# Designing a minibinder against a DUF4393 protein

The target is a DUF4393 domain-containing protein from Gammaproteobacteria.

Target sequence: MNLTDKRKVMTENNKSLDILGAKPLSESVKTVTEGTVQGVSALLSRICLPAAEEFGFLLKDKVSNWRSNNAAKMAAKANKILEGVPSQEKLSAHPKIAFKAVEDSSWTDDDVVLSLWAGLLVSSCTESGTDESNLIFINLLSQLTSSQVRVLKYACENAQVFIAPSGWIMAGDLIIEAVEIVRITNITDMHQLDRELDHLRQLGIIESGFNIHSTEADITPTALGLQLYVRSQGYVGSPIAFFEMSGPVEVKDPSEVKGRIYQNIFSDEFTPTEE

Starting binder: MDFIEEQLAKLPEKDQKKFRKFKNFALRKANKHLKRAEEDGKLGDPNDPSIRRAAMYLYDYVLSIAEILRRAQ

In silico complex, binder last:
């Protein structure tokens, strides 16, 4: 091979950056959006080859069409989130995390739950590919009903969030009437609502739930609940940064709460805004 | 006026309002969770979720006092 051929090869390799960044992603997105098992395998092969191999073996022997379709829906949602992630081609997931997210999410066809699973899979993708920190959140999400997921989502999207003196994220009160929880969950059985909220309390995701003599429920999300929600949106950074970016809230009355952080009054880095 | 209030008074009035708002919030939340633990018969159980929540709010209140004192210097 002469020098001209080497430079030609080098030029072709540089032009092949489109193959690494655009073509593989486009084909993965198309395959996954078609809701096929090949789509799940294509995604996993890109972000975590060992998990793709394990999923392929499991699918051959054990996975029903219903579970395969659920996993494909989750994978399609994950690909859509990944389209917005800078330098996604450099990111990979730990095999244990990737496989567990696909396996556990395959047991549900609920669109809201699958969206959270997709977010968890995406937020498991890091440059090292060795980050296991989402295992706690995968295990928590696996324990939730679709109704509990809706309560978590509502709580984290509507809570006023601020930074506690400990430096950790904290939510202000979010207390709602039972009729609103019925609307969120589509559950009218008050005994079921009570035990599902109490289960969220026991898991440390919300603060309280129903009291013995009240038609109101305290669904104030905990720091753990807020972190589960953030990672389930596909975000890897600080939960504080996530809620600071979540959109504008003009807080004129503390009782008019949307999910975002007030300025941290306890930080030395606090700078008053004129707004 | 107690010592904590004397130190708080040294801070800008905007900061005084924020610290007092957090104090009222933290103590109210701690009392709510202690009351829930009492209703559940769990006041003596350090692992009860309501006892642990009350402790968390009280801890953050104590940290807010430490920050008042630091800023008042």

All structures and effects on binding described here are computed predictions, not laboratory measurements.

## The target's P165 patch and acidic cluster

Trial 1 changes the binder's F to D at position 22 and R to K at position 71. F22, on helix 2, rests against target P165, and R71, on helix 3, against target F266. Predicted affinity is lower than for the starting design, which remains the parent, the best design so far. D22 only grazes P165, K71 has no stable partner, and the binder shifts, losing packing against target G172 and M170. A carboxylate probably suits the nonpolar proline ring poorly, though either edit could be responsible.

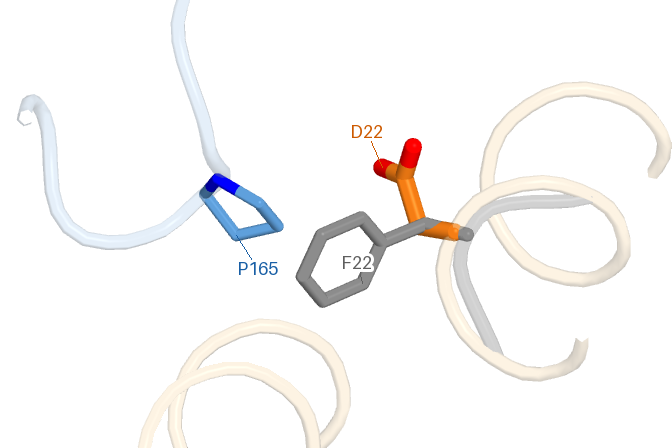
F to D at position 22 near target P165, with the old binder laid onto the new pose, the old side chain gray, the new one orange and the target blue. The close-ups each come from a single predicted structure, whose polar contacts are dashed; the text goes by what most predictions agree on, which may be fewer bonds.

Trial 2 changes K to T at position 29 and E to S at position 67. K29 forms salt bridges with target D173, E207 and D218, while E67 just brushes target F266. The predicted binding outlook is strongly negative, and the parent stays. The variant cannot be placed on the target with confidence. Threonine is too short and uncharged to replace lysine among these acids, making it the likelier cause, although the edits are not separated.

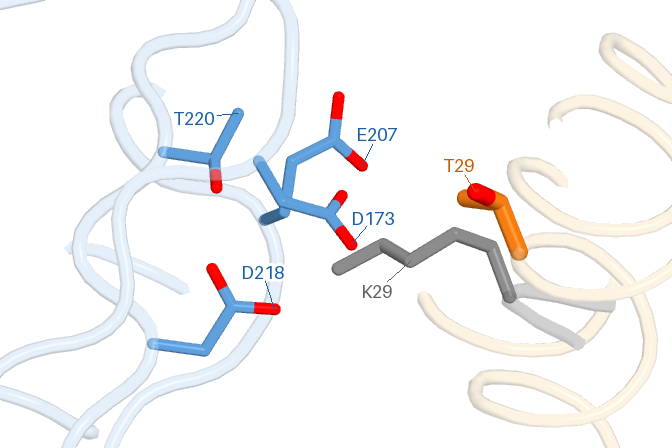
K to T at position 29, with target D173, E207, D218 and T220.

## The binder's loop and the start of helix 2

Trial 3 changes G to D at position 44, a loop site with no lasting target contact. Under this edit, predicted binding is better, and the variant becomes the parent. D44 also stays clear of the target, while binder K21 gains packing against target P272. The contacts offer no direct explanation for the improvement.

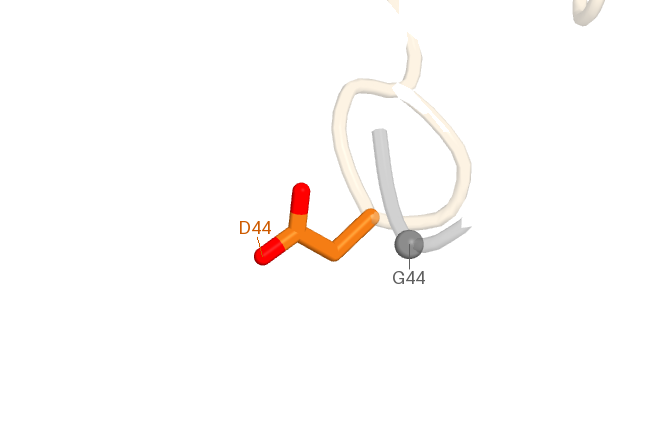
G to D at position 44, with no target residue near enough to draw.

Trial 4 changes R to K at position 20, where the arginine has no regular target partner. The edit seems to leave modelled complex formation unaffected and is not kept. K20 preserves the charge and is likewise unengaged. A salt bridge from binder R53 to target E207 disappears at no evident cost.

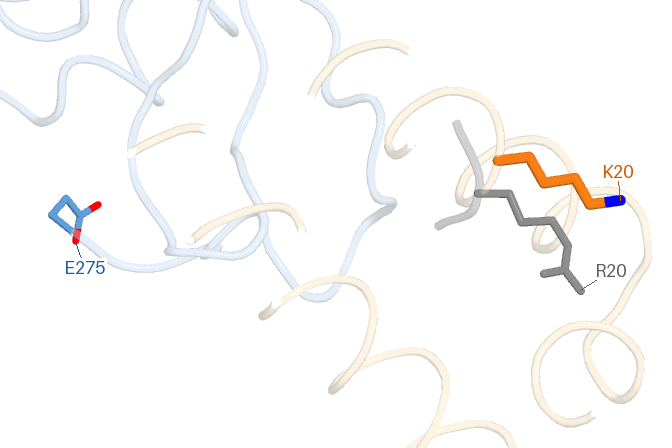
R to K at position 20, with target E275.

Trial 5 changes F to M at position 19, whose ring lies against target F266. The binder is predicted to be neither more nor less potent, so F19 stays. M19 does not hold the contact, and binder K21 leaves target P272, suggesting that neither interaction contributes much.

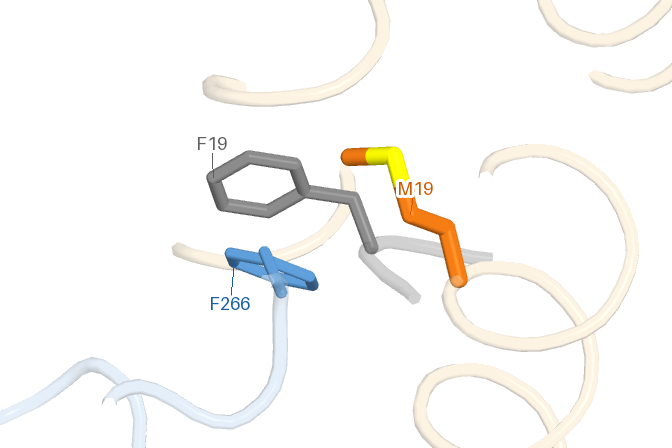
F to M at position 19, with target F266.

## Around target D198 and R201

Trial 6 changes R to P at position 36 in helix 2. R36 forms a salt bridge with target D198, hydrogen bonds to the backbone and side chain of target S208, and lies against target R201 despite their like charges. The variant's computed affinity is far lower than the parent's, and it is dropped. P36 has no stable target contact, and the binder shifts: its K29 loses target D218, and its D40 and S50 lose target R201. Proline removes arginine's polar contacts and probably also distorts the helix, since it lacks a backbone NH.

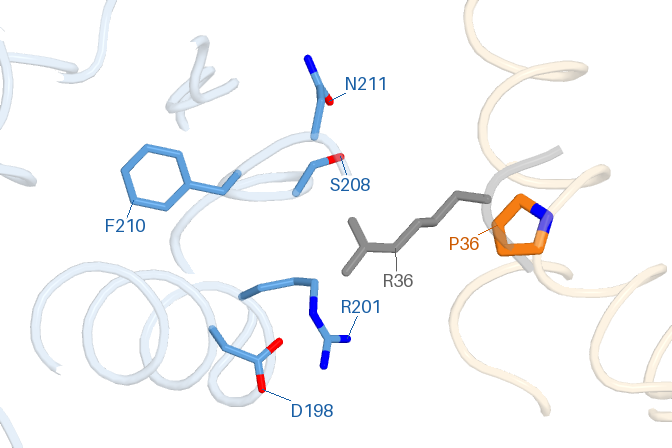
R to P at position 36, with target D198, R201, S208, F210 and N211.

## Helix 3 and the target's S166 loop

Trial 7 changes D to E at position 60. D60 hydrogen bonds to target S166 and touches target M170. The predicted binding outlook is positive, and E60 joins the parent. It keeps both contacts, adds a hydrogen bond to the S166 backbone, and packs against target A164 and P165. Glutamate may fit this loop better while carrying the same charge.

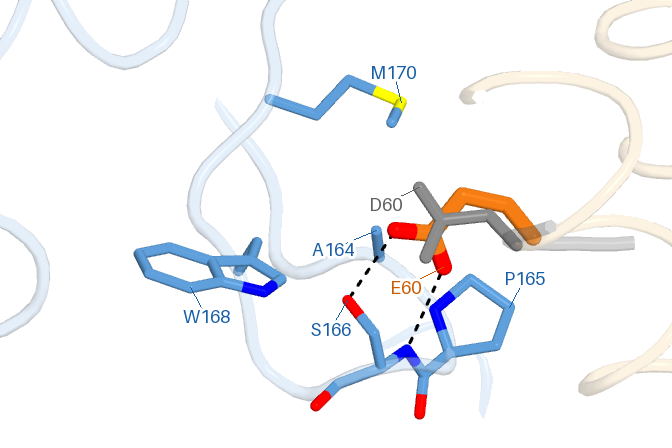
D to E at position 60, with target A164, P165, S166, W168 and M170.

Trial 8 changes R to L at position 53 and L to V at position 63. R53 lies against target E207 and T222, and L63 against target P165 and S166. With this pair, binding is expected to be better, and both edits are carried forward. L53 retains the E207 contact, and V63 retains both of its partners. The binder shifts, bringing its S64 onto P165 and costing its R36 the hydrogen bond to the side chain of target S208. Smaller side chains may let helix 3 settle more comfortably, but neither edit can be credited alone.

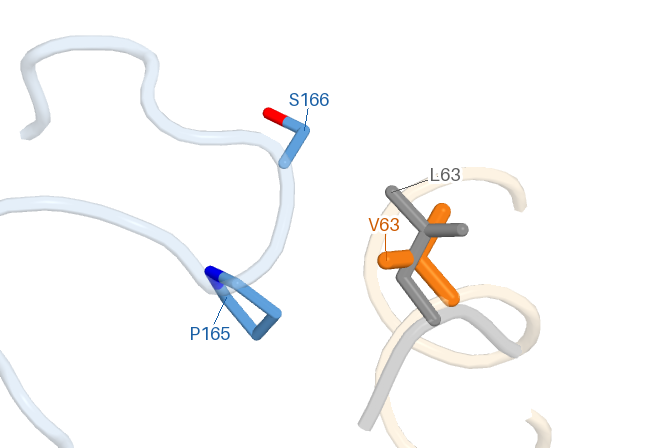
L to V at position 63, with target P165 and S166.

Trial 9 changes E to N at position 60. In this parent, E60 touches target A164 and M170 and hydrogen bonds to the backbone and side chain of target S166. Modelled complex formation appears unaffected, and E60 stays. N60 makes the same hydrogen bonds and packs against target P165 and M170. Binder Y59 gains contact with S166 and binder E67 and R71 with target F266, while binder F22 leaves target F162. Since a shorter, neutral amide does about as well, hydrogen bonding to the loop seems more relevant than length or charge.

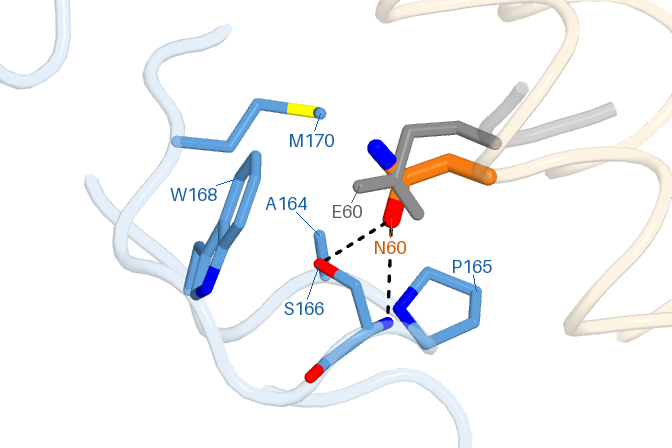
E to N at position 60, with target A164, P165, S166, W168 and M170.

## Helix 2 opposite target D173

Trial 10 changes K to L at position 29. K29 now lies against target D173 and forms salt bridges with it and target E207. The edit renders the binder far less potent in the prediction and is discarded. No reliable bound arrangement emerges. Leucine suits a helix and offers nonpolar bulk, but cannot pair with carboxylates. Together with trial 2, this single edit points to a need for positive charge here.

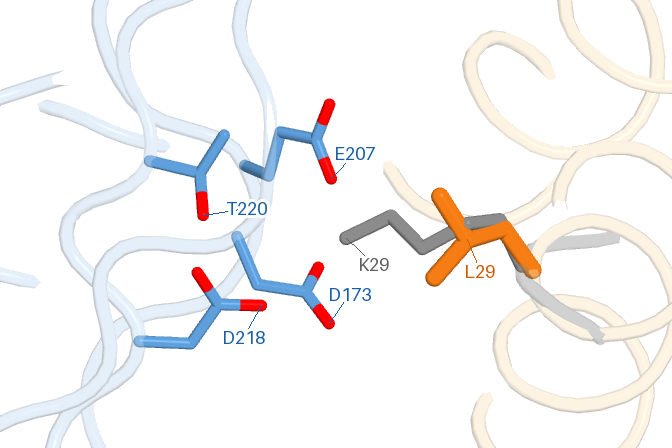
K to L at position 29, with the variant laid onto the earlier design's pose beside target D173, E207, D218 and T220.

Trial 11 changes F to L at position 19 and R to Y at position 28. F19 has no persistent contact in this parent, and R28 forms a salt bridge with target D173. Predicted affinity is similar to the parent's, and neither edit is kept. L19 stays unengaged, while Y28 hydrogen bonds to D173 and rests against target P272 and E274. Binder K32 picks up a salt bridge with D173, which may help make up for the lost arginine. On helix 3, E60 loses target A164 and the S166 backbone, and S64 loses target P165.

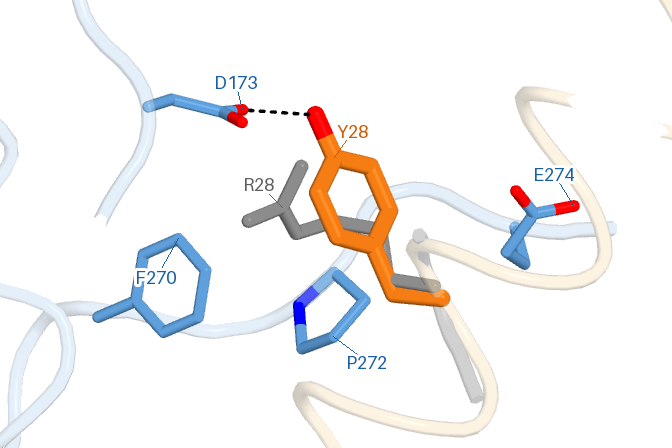
R to Y at position 28, with the old binder laid onto the new pose beside target D173, F270, P272 and E274.

## The flank near target S166 and F266

Trial 12 changes K to H at position 14, an early helix 2 site that makes no sustained contact with the target. The computed binding outlook is neutral, and the parent stands. H14 finds no partner either, which probably explains the tolerance. Elsewhere, binder Y59 settles against target S166.

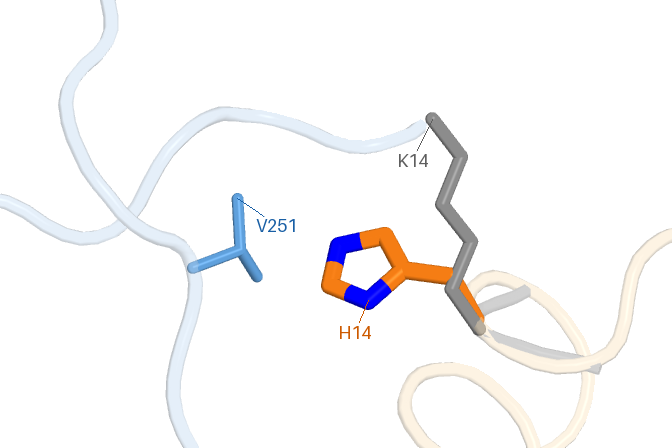
K to H at position 14, with the old binder laid onto the new pose and target V251 drawn.

Trial 13 changes Y to A at position 59, where the tyrosine only skims target S166. Under this edit, predicted binding is essentially unaffected, and Y59 stays. A59 has no stable contact. Binder F19 gains target P165 as binder V63 loses it, and binder E60 loses target A164 and the S166 backbone. The large ring appears dispensable.

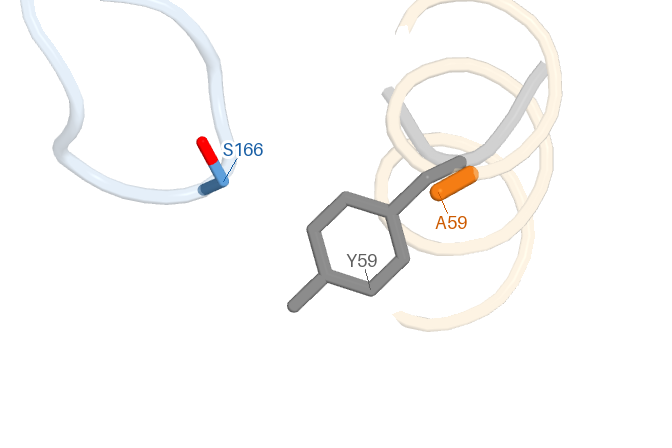
Y to A at position 59, with target S166.

Trial 14 changes F to Y at position 19 and K to H at position 21, neither of which consistently touches the target. Relative to the parent, the pair seems to leave predicted complex formation unchanged and is not adopted. Y19 remains free, H21 lies against target F270 and P272, and binder K18 meets target F266. Helix 3 loses the same E60 and S64 contacts as in trial 11. The gains and losses may cancel, or may each be small.

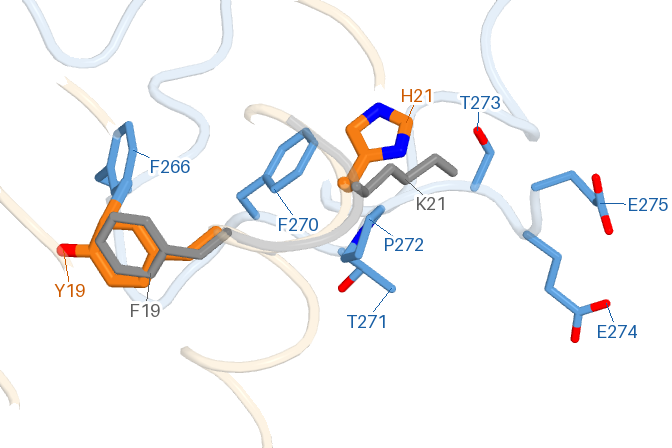
K to H at position 21 and F to Y at position 19, with target F266, F270, T271, P272, T273, E274 and E275.

## The rim near target I212 and R201

Trial 15 changes E to R at position 39 and D back to G at position 44. E39 rests against target I212, and D44 has no target partner. The binder is predicted to be about as potent as before, so the parent keeps both residues. R39 scarcely reaches I212, G44 stays out of contact, and binder R36 loses its hydrogen bond to the backbone of target S208. Undoing trial 3 has no clear cost here. R39 might compensate, or D44 might matter less in this parent, but the contacts do not settle it.

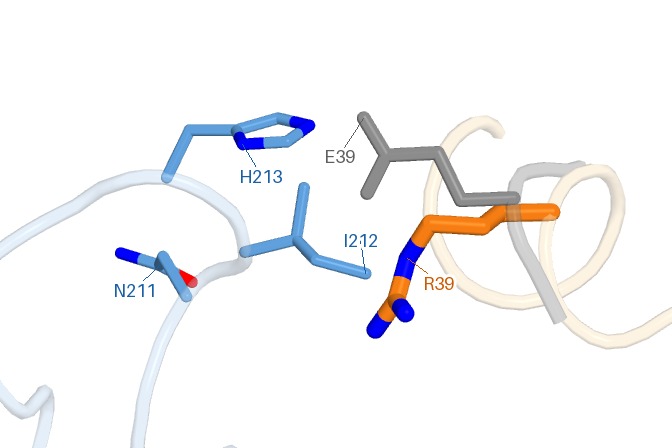
E to R at position 39, with target N211, I212 and H213.

Trial 16 changes K to A at position 18 and D to A at position 48. K18 grazes target F266, and D48, in the binder's loop, forms a salt bridge with target R201. Modelled affinity is similar to the parent's, and the edits are left behind. A18 packs against F266, A48 loses the bridge, and binder E60 regains target P165. The bridge may be worth little because binder D40 and S50 also engage R201, or the new packing may offset its loss.

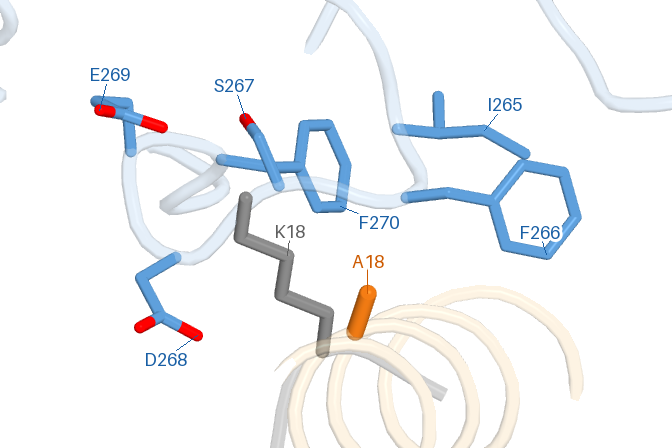
K to A at position 18, with target I265, F266, S267, D268, E269 and F270.

Trial 17 changes K to V at position 21 and E to H at position 39. K21 has no settled contact, and E39 touches target I212. The predicted binding outlook is neutral, and the parent is retained. V21 stays unengaged, and H39 preserves the I212 contact. Binder R36 also reaches I212 and moves its hydrogen bond from the backbone of target S208 to the side chain. Packing at position 39 apparently needs no particular charge.

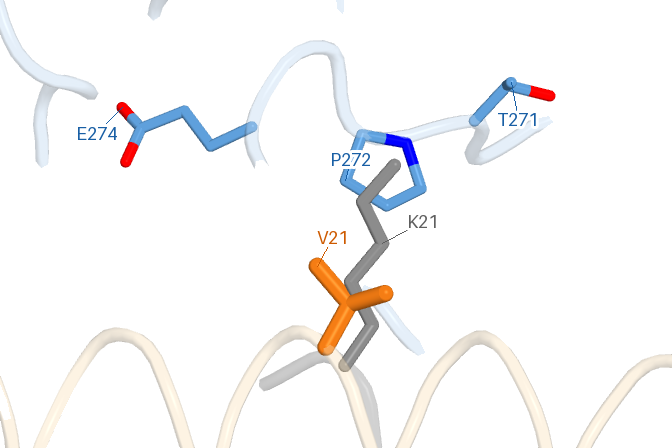
K to V at position 21, with target T271, P272 and E274.

## The whole interface

The best design comes from trial 8 and carries G to D at position 44, R to L at position 53, D to E at position 60 and L to V at position 63. It is predicted to bind far better than the starting design, with a confidently modelled interface.

Final binder: MDFIEEQLAKLPEKDQKKFRKFKNFALRKANKHLKRAEEDGKLDDPNDPSIRLAAMYLYEYVVSIAEILRRAQ

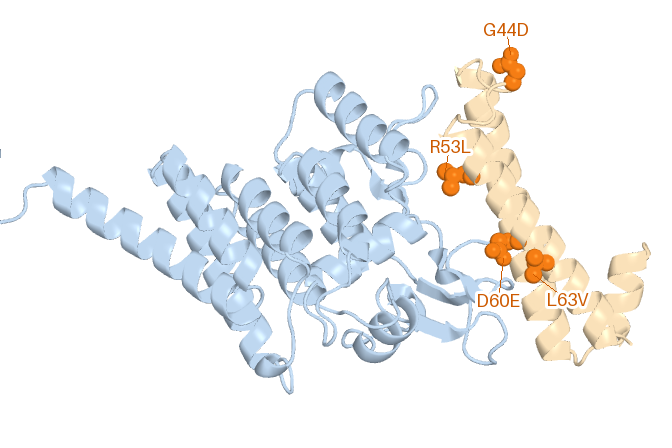
The final complex, with the target pale blue, the binder pale orange and the side chains that differ from the start as orange spheres.

The predictions favor long, positively charged side chains at two sites on helix 2: K29 facing target D173 and E207, and R36 reaching target D198 and S208. The case for charge is firmer at position 29, since proline is the only replacement tried at 36. Binder K32 pairs with target D218, and binder H33 and Y57 hydrogen bond to E207, though these residues are untested.

Near the target's S166 loop, the predictions favor a hydrogen bonding side chain at binder position 60, where E outperforms D and N roughly matches E. They also favor L53 and V63 together, both nonpolar and smaller than the residues they replace. The binder's aromatic F22 covers target F162, P165 and M170 and is probably worth keeping, while the benefit of D44 remains unexplained.

The changes to avoid are an uncharged residue at binder position 29, proline at 36 and probably an acid at 22. The substitutions tried at binder positions 14, 18 to 21, 28, 39, 48 and 59 are tolerated, but added contacts with the target's tail, from F266 onward, bring no net predicted gain.